The target was an acetyltransferase (GNAT) domain-containing protein from Bacillales. Its binding site comprised an exposed strand edge near the N-terminus and the face of a neighbouring lysine-rich helix.

Target sequence: MPLTTVLITNENVDGCVSLYQQVFNCEPWNESWTNETAGERLRDLVYTPKFFGIMFYEGEMLAGFIAGNCKRTYQGLTYYIAECCVNPEIQGKGYGSKMLKFLEKELKGRGVRSIYLLTATEGLAQTFYEKNGYLVNENRMVMNKSL

Starting binder: VTIEEAKELYEEVLKLYEKYKDKFQIIYEDYSDDEFSISLFLIKSKKRVEIAYNGDFYYVEEFSPDDPDEFIFVAFFDDLKDAIDYLADLIERQ

A model of the two together, with the target as the first chain:
Amino acid sequence: MPLTTVLITNENVDGCVSLYQQVFNCEPWNESWTNETAGERLRDLVYTPKFFGIMFYEGEMLAGFIAGNCKRTYQGLTYYIAECCVNPEIQGKGYGSKMLKFLEKELKGRGVRSIYLLTATEGLAQTFYEKNGYLVNENRMVMNKSL
Amino acid sequence: VTIEEAKELYEEVLKLYEKYKDKFQIIYEDYSDDEFSISLFLIKSKKRVEIAYNGDFYYVEEFSPDDPDEFIFVAFFDDLKDAIDYLADLIERQ
Repeated sequence: MPLTTVLITNENVDGCVSLYQQVFNCEPWNESWTNETAGERLRDLVYTPKFFGIMFYEGEMLAGFIAGNCKRTYQGLTYYIAECCVNPEIQGKGYGSKMLKFLEKELKGRGVRSIYLLTATEGLAQTFYEKNGYLVNENRMVMNKSL
Repeated sequence: VTIEEAKELYEEVLKLYEKYKDKFQIIYEDYSDDEFSISLFLIKSKKRVEIAYNGDFYYVEEFSPDDPDEFIFVAFFDDLKDAIDYLADLIERQ
């Protein structure tokens, strides 16, 4: 079965909810997403200005998705990868890299000049992005404060 | 993409053209952004279809009959044969 793709829209985004929970509620993330909170998260992304996202299927199985939004900068459009999920039942087939390479092609055709994301350090996620040509930005950091 | 890889894809599309004769036209070929692509026009369905190799995998992209620059479906393949078989099926079932 070929890997196929469609755009994420407000009509189909709920189809991503189960996979989102499956991925992020298990190792290494071990989060606690419910159907309601994961659904809210993903619908909020779709309603973000300049949203762009892609779902990938193997037959009727959702193989993965990437969702995010473009942002205007003085140097051009950039794209923020807000969520990237690969179905763990099919990992090791290179689907993550295929999804990422296709996303990059589509964004480039839409005038996007760069992509950024936030990910866990020193793990499989960082290794995945580095293998795909992404570089750590040593001039930026994430800062937090509890309220 | 090497010249040899691009020729291999092009040769297979030419075989489809001979087999299916007047069912599609080859519109153009394009080298850009580390890929080789061939655009076809499916005569009955009036859709543009693109088959491409990017040095890593093949894909077949179908475009809207109402907007030839808006894709409606994309399928990915590891092997040239599978991509060509998929394209042949699109040509047949148009």

All structures and outcomes here were computed, and every statement about binding rests on a predicted interface rather than a measurement.

The binder's fifth strand initially lay along the target's strand, with binder V74 and F76 forming backbone hydrogen bonds to target T5 and L3. Their side chains both met target F102, while binder D56, E61 and D78 paired with lysines on the target's helix. Each candidate was made from the best design so far, called the parent, and swaps always refer to the binder.

The first candidate carried K21P, in a loop where the lysine had no lasting contact with the target. It was predicted to be a hit comparable to the parent, which was kept. Proline made no steady contact either, and the loop apparently tolerated its rigidity.

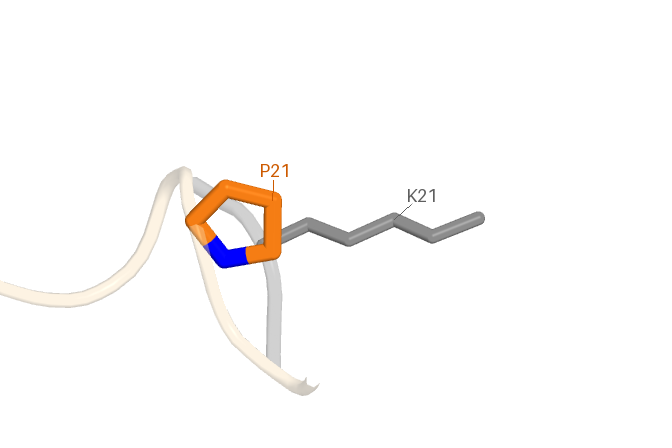
K21P, with no target residue near enough to draw; close-ups show the old side chain in gray, the new one in orange and target residues in blue. The close-ups each come from a single predicted structure, whose polar contacts are dashed; a bond that most other predictions lack is treated as absent in the text.

The next candidate combined D33E, Y59K and D78Y. D33 had no steady contact, Y59 rested against target K105, and D78 formed a salt bridge with target K98. Compared with the parent, it showed a predicted loss of affinity and was dropped. It could not be placed reliably on the target. Adding a lysine beside a lysine and removing a complementary charge were both plausible causes.

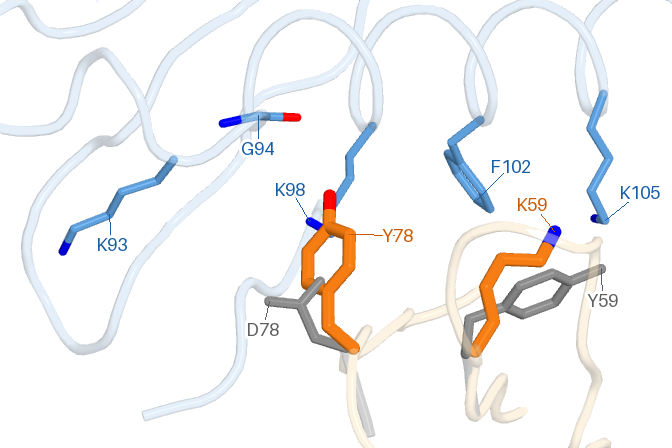
Y59K and D78Y laid onto the parent's pose, with target K98, F102 and K105.

E35A, E61F and F71L came together. E35 grazed target K105, E61 paired with that lysine while sitting near the like-charged target E106, and F71 lay against target L7 and E106. The predicted outcome was weaker binding, so the parent stayed. No dependable pose emerged, perhaps because K105 lost its acidic neighbours or because leucine covered less surface.

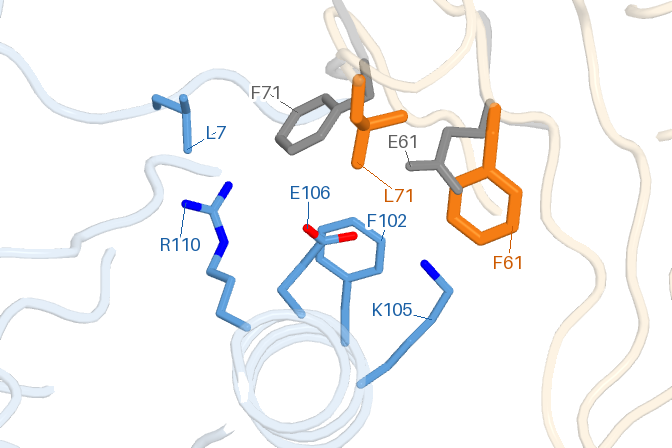
F71L and E61F laid onto the parent's pose, with target L7, F102, K105 and E106.

F76Y added a hydroxyl to the ring nestled among target L3, F56 and F102. This binder was a weaker predicted hit and was set aside. Its placement was uncertain, but a hydroxyl is costly to bury without a hydrogen-bonding partner, which may have been the problem in this nonpolar patch.

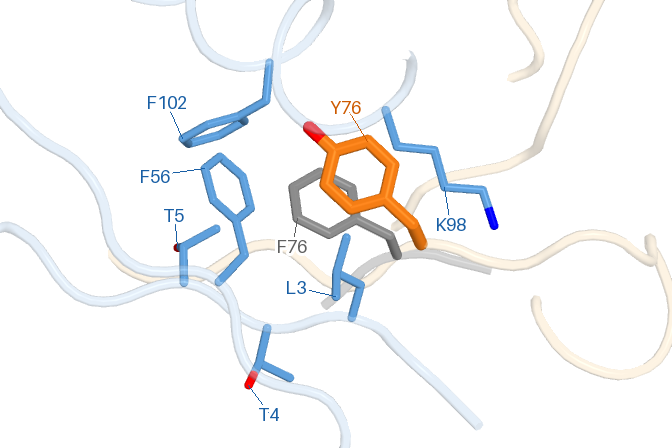
F76Y with target L3, F56 and F102.

F76E replaced the same ring, in the same patch, with a carboxylate. Relative to the parent, it lost predicted affinity and was discarded. Again there was no trustworthy pose. Even with target K98 nearby, the hydrophobic surroundings probably could not compensate a charge for its lost water.

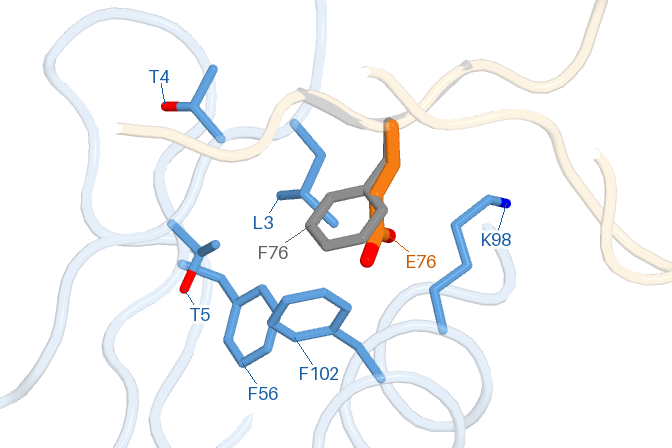
F76E laid onto the parent's pose, with target L3, F56, K98 and F102.

Another candidate joined V74T, F76Y and F77M. V74 touched target T5 and F102, F76 occupied the nonpolar patch, and F77 leaned on target P2. The prediction was a loss of affinity, and the parent remained. The binding geometry was unresolved. Since F76Y had already fared poorly alone, this said little about the other swaps.

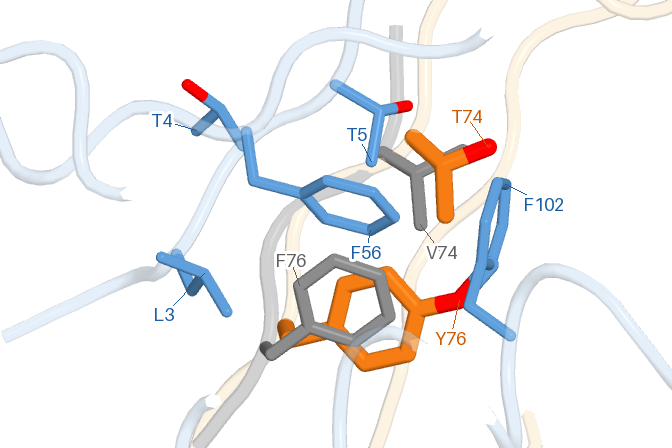
F76Y and V74T with target L3, T5, F56 and F102.

F57V shrank a loop residue whose ring lay against target K98 and K101. The binder was predicted to be a weaker hit and was not kept. It had no convincing pose. Lysines offer long hydrocarbon stems as well as charges, and valine was probably too short to span the pair.

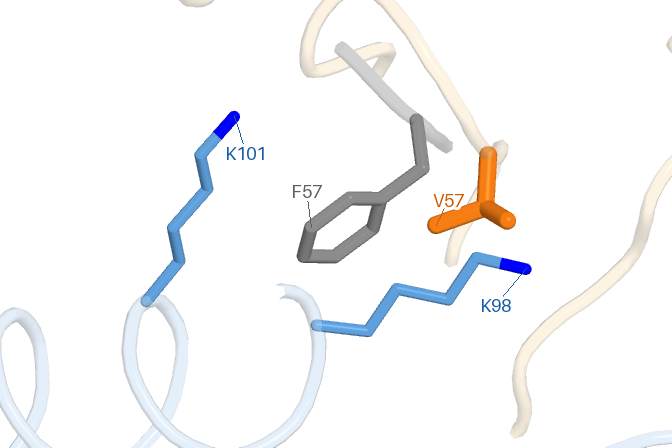
F57V with target K98 and K101.

F76L put a branched aliphatic side chain where the ring met target L3, F56 and F102. In comparison to the parent, it gained predicted affinity and became the new parent. Leucine kept the backbone bond and packing with L3, though not the contacts with F56 and F102, and binder V74 gained another backbone hydrogen bond to target T5. Unlike tyrosine or glutamate, leucine was both smaller and wholly nonpolar, which may have let the strands sit together better.

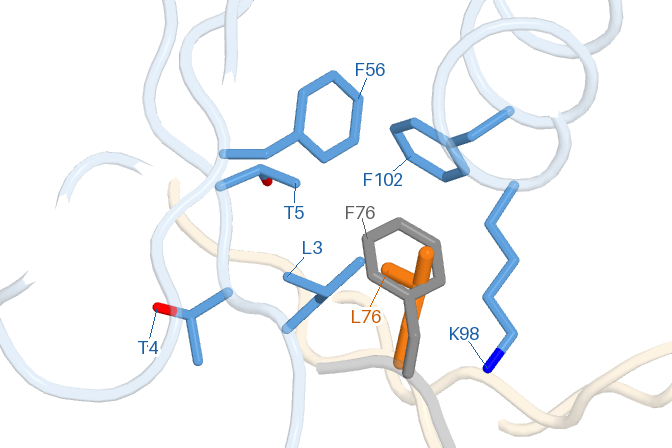
F76L with target L3, T5, F56 and F102.

E61R, E70I and F77V were then tried together. E61 and E70 formed salt bridges with target K105 and R110, respectively, and F77 touched target P2. The predicted outcome was reduced affinity, leaving the parent in place. R61 paired with target E106 and binder E35 took over K105, but I70 lost the bridge and V77 only brushed P2. Those losses may have outweighed the new pairings.

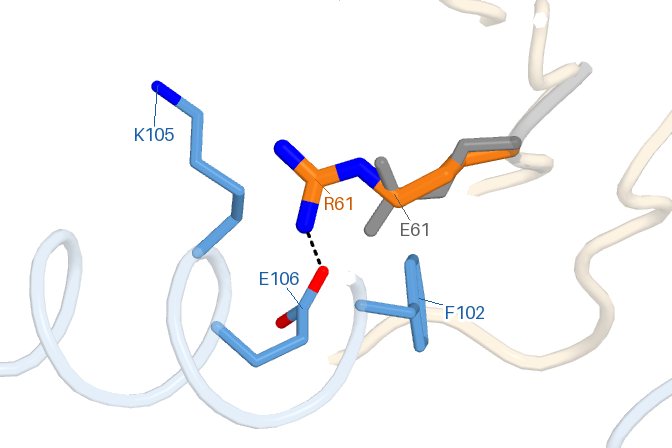
E61R with target F102, K105 and E106.

The following candidate carried E35I, E70D and A75K. E35 skimmed target K105, E70 paired with target R110, and A75 lightly touched target P2, L3 and T4. It was a far weaker predicted hit and was dropped. No reliable pose was found. A long lysine might have crowded the paired strands, though removing one acid and shortening another could also have mattered.

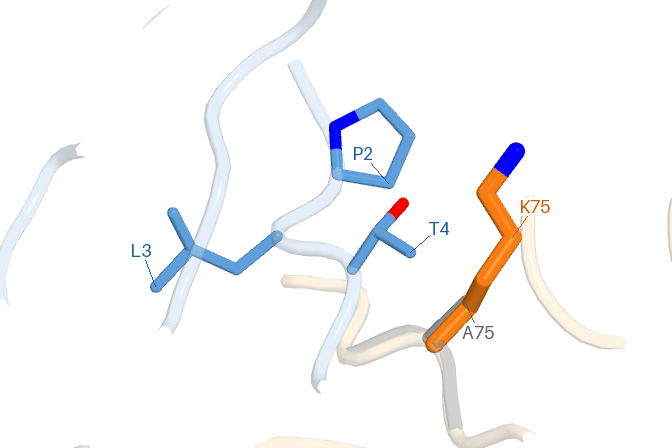
A75K with target P2, L3 and T4.

A75G removed the methyl group from that alanine beside target P2, L3 and T4. Against the parent, it showed a predicted loss of affinity and was not adopted. Glycine still grazed L3 and T4, and binder L76 reached target F56, but V74 lost its extra hydrogen bond to T5. Glycine's flexibility likely loosened the strand.

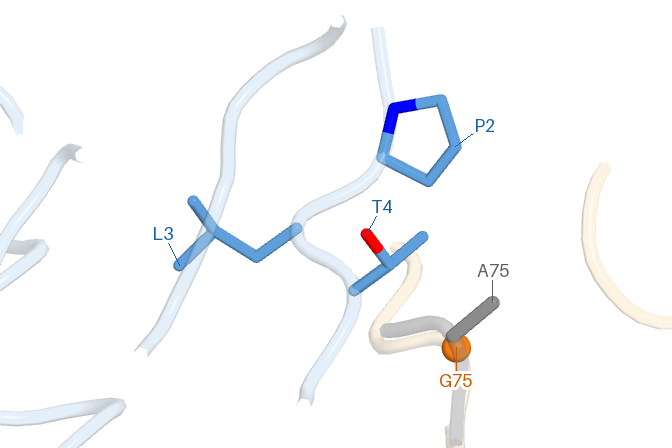
A75G with target P2, L3 and T4.

V74A trimmed the side chain that touched target T5 and F102. The prediction was a large gain of affinity, and this candidate became the parent. Alanine gave up packing against T5 but kept the backbone bonds and the F102 contact. Binder F71 now reached F102 too, and binder D33 paired with target K108. Less bulk probably allowed the surfaces to settle closer.

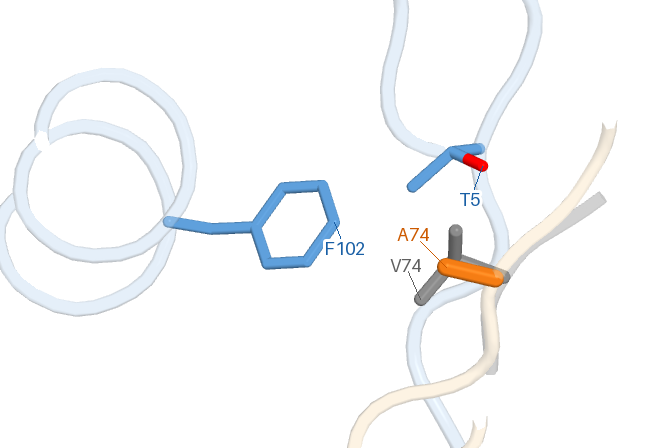
V74A with target T5 and F102.

K7E, I72V and Y86W changed residues in the binder's first helix, fifth strand and second helix, none in steady contact with the target. This binder was a stronger predicted hit, and all three swaps were carried forward. W86 rested on target P2, while E7 and V72 made no lasting contact. The D33 salt bridge disappeared, and one formed between binder E70 and target R110. Tryptophan's broad ring suits stacking on proline, making it a plausible contributor, although the swaps were not separated.

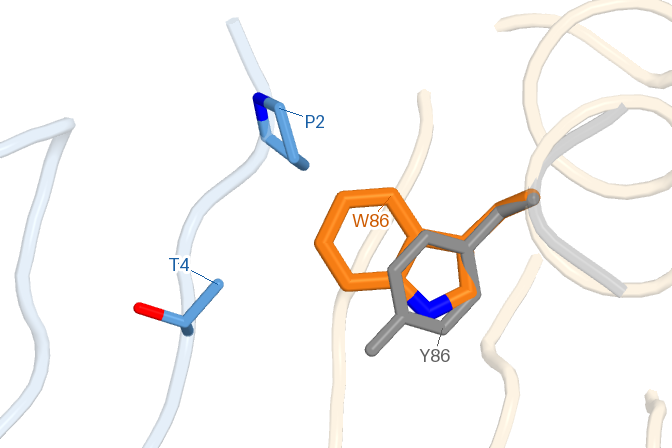
Y86W with target P2 and T4.

F73N replaced a ring lying against target T4 with a small polar group. Compared with the parent, it showed essentially no change in predicted affinity, and the parent was retained. Asparagine merely brushed target T5, suggesting that the ring's contact had contributed little.

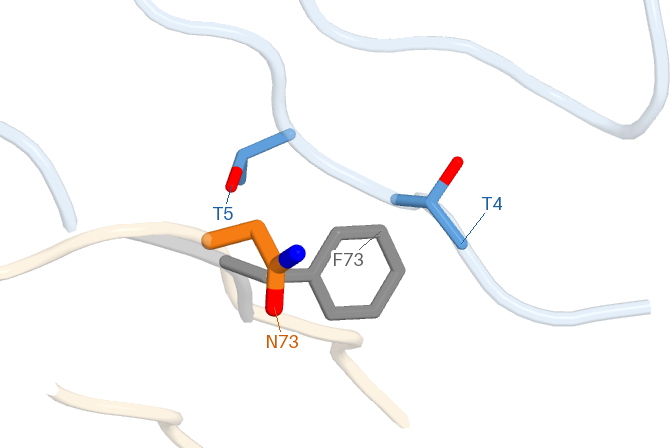
F73N with target T4 and T5.

A74H enlarged the residue that bonded to target T5 through its backbone and touched target F102. The predicted outcome was a large loss of affinity, so alanine stayed. Histidine kept those contacts, packed against T5 and hydrogen-bonded to target E106, but binder Y59 lost contact with F102. Together with V74A, this suggested a tight space where extra bulk cost more than added contacts repaid.

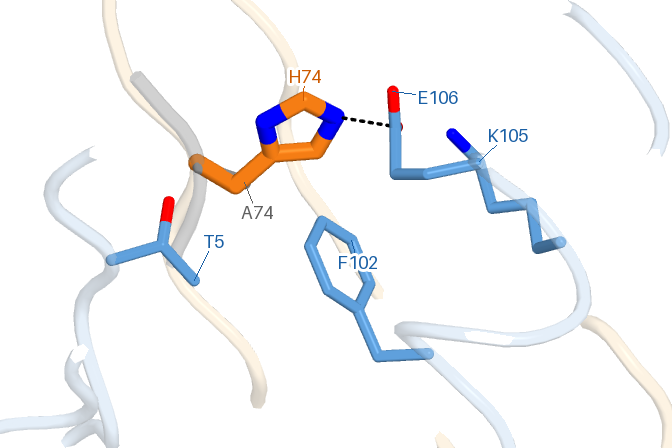
A74H with target T5, F102 and E106.

F77R put a charged side chain in place of the ring on target P2. The binder was a weaker predicted hit and was set aside. Arginine still touched P2 and hydrogen-bonded to the backbone of target L3. However, binder W86 left P2, E70 lost target R110, and D56 switched from target K101 to K98. The arginine seemed to disturb both the packing around the proline and the wider fit.

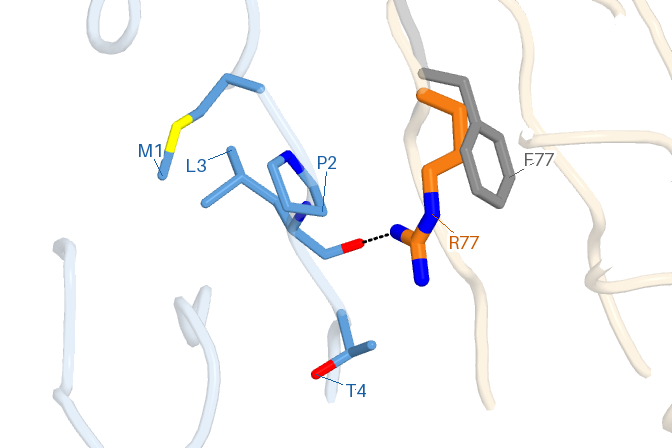
F77R with target M1, P2 and L3.

W86I exchanged the tryptophan on target P2 for a shorter hydrophobic residue. Relative to the parent, it showed a steep predicted loss of affinity and was discarded. Isoleucine made no steady contact, binder F73 left target T4, and E70 traded its salt bridge for packing against target L7. Hydrophobicity alone was apparently insufficient without tryptophan's reach.

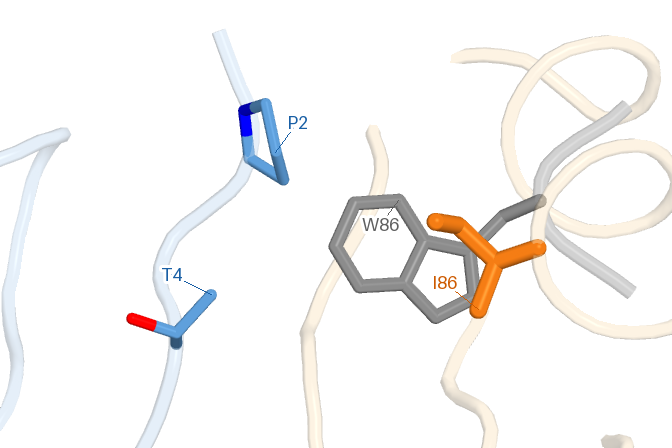
W86I with target P2 and T4.

F71Q altered a loop residue whose ring by now touched target L7, F52, I54, F102 and E106. The prediction was weaker binding, and the parent stood. Glutamine only grazed target T5, L7, F102 and E106, and the E70 salt bridge was lost. A flexible polar chain probably filled this largely hydrophobic hollow poorly.

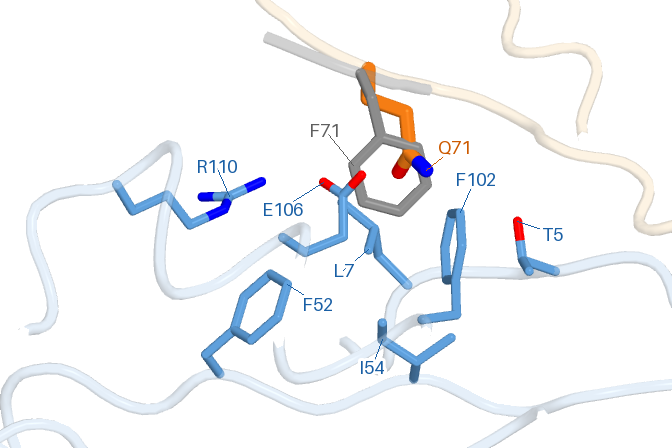
F71Q with target L7, F52, I54 and F102.

The best design overall therefore carried K7E, I72V, V74A, F76L and Y86W. It had a confidently modelled interface and was predicted to bind far better than the start.

Final binder: VTIEEAEELYEEVLKLYEKYKDKFQIIYEDYSDDEFSISLFLIKSKKRVEIAYNGDFYYVEEFSPDDPDEFVFAALFDDLKDAIDWLADLIERQ

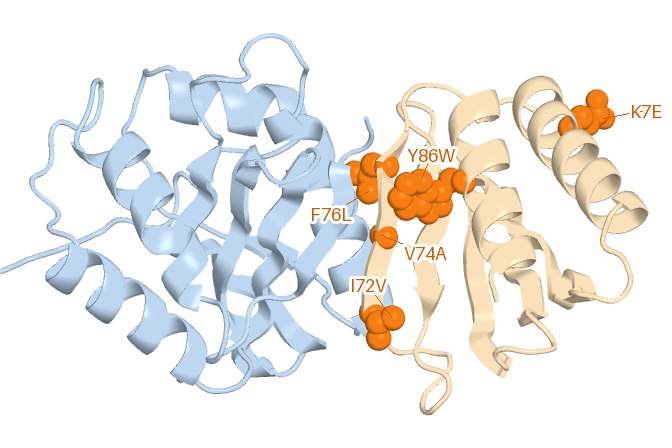
The final complex, with the target pale blue, the binder pale orange and side chains that differ from the start as orange spheres.

For this target, the predictions favored a binder strand paired with target L3 and T5, carrying compact nonpolar side chains: alanine at binder positions 74 and 75, and leucine at 76. They disfavored bulk at 74, glycine at 75, and tyrosine or glutamate at 76. Around that strand they favored aromatic rings, with binder F71 in the hollow by target L7 and F102, F57 across target K98 and K101, and F77 and W86 on target P2. Smaller or polar replacements there were predicted to weaken binding, whereas positions 21 and 73 tolerated the swaps tried. The favored design also kept binder D56, E61, E70 and D78 opposite target K101, K105, R110 and K98, respectively, although none of those acids was tested alone.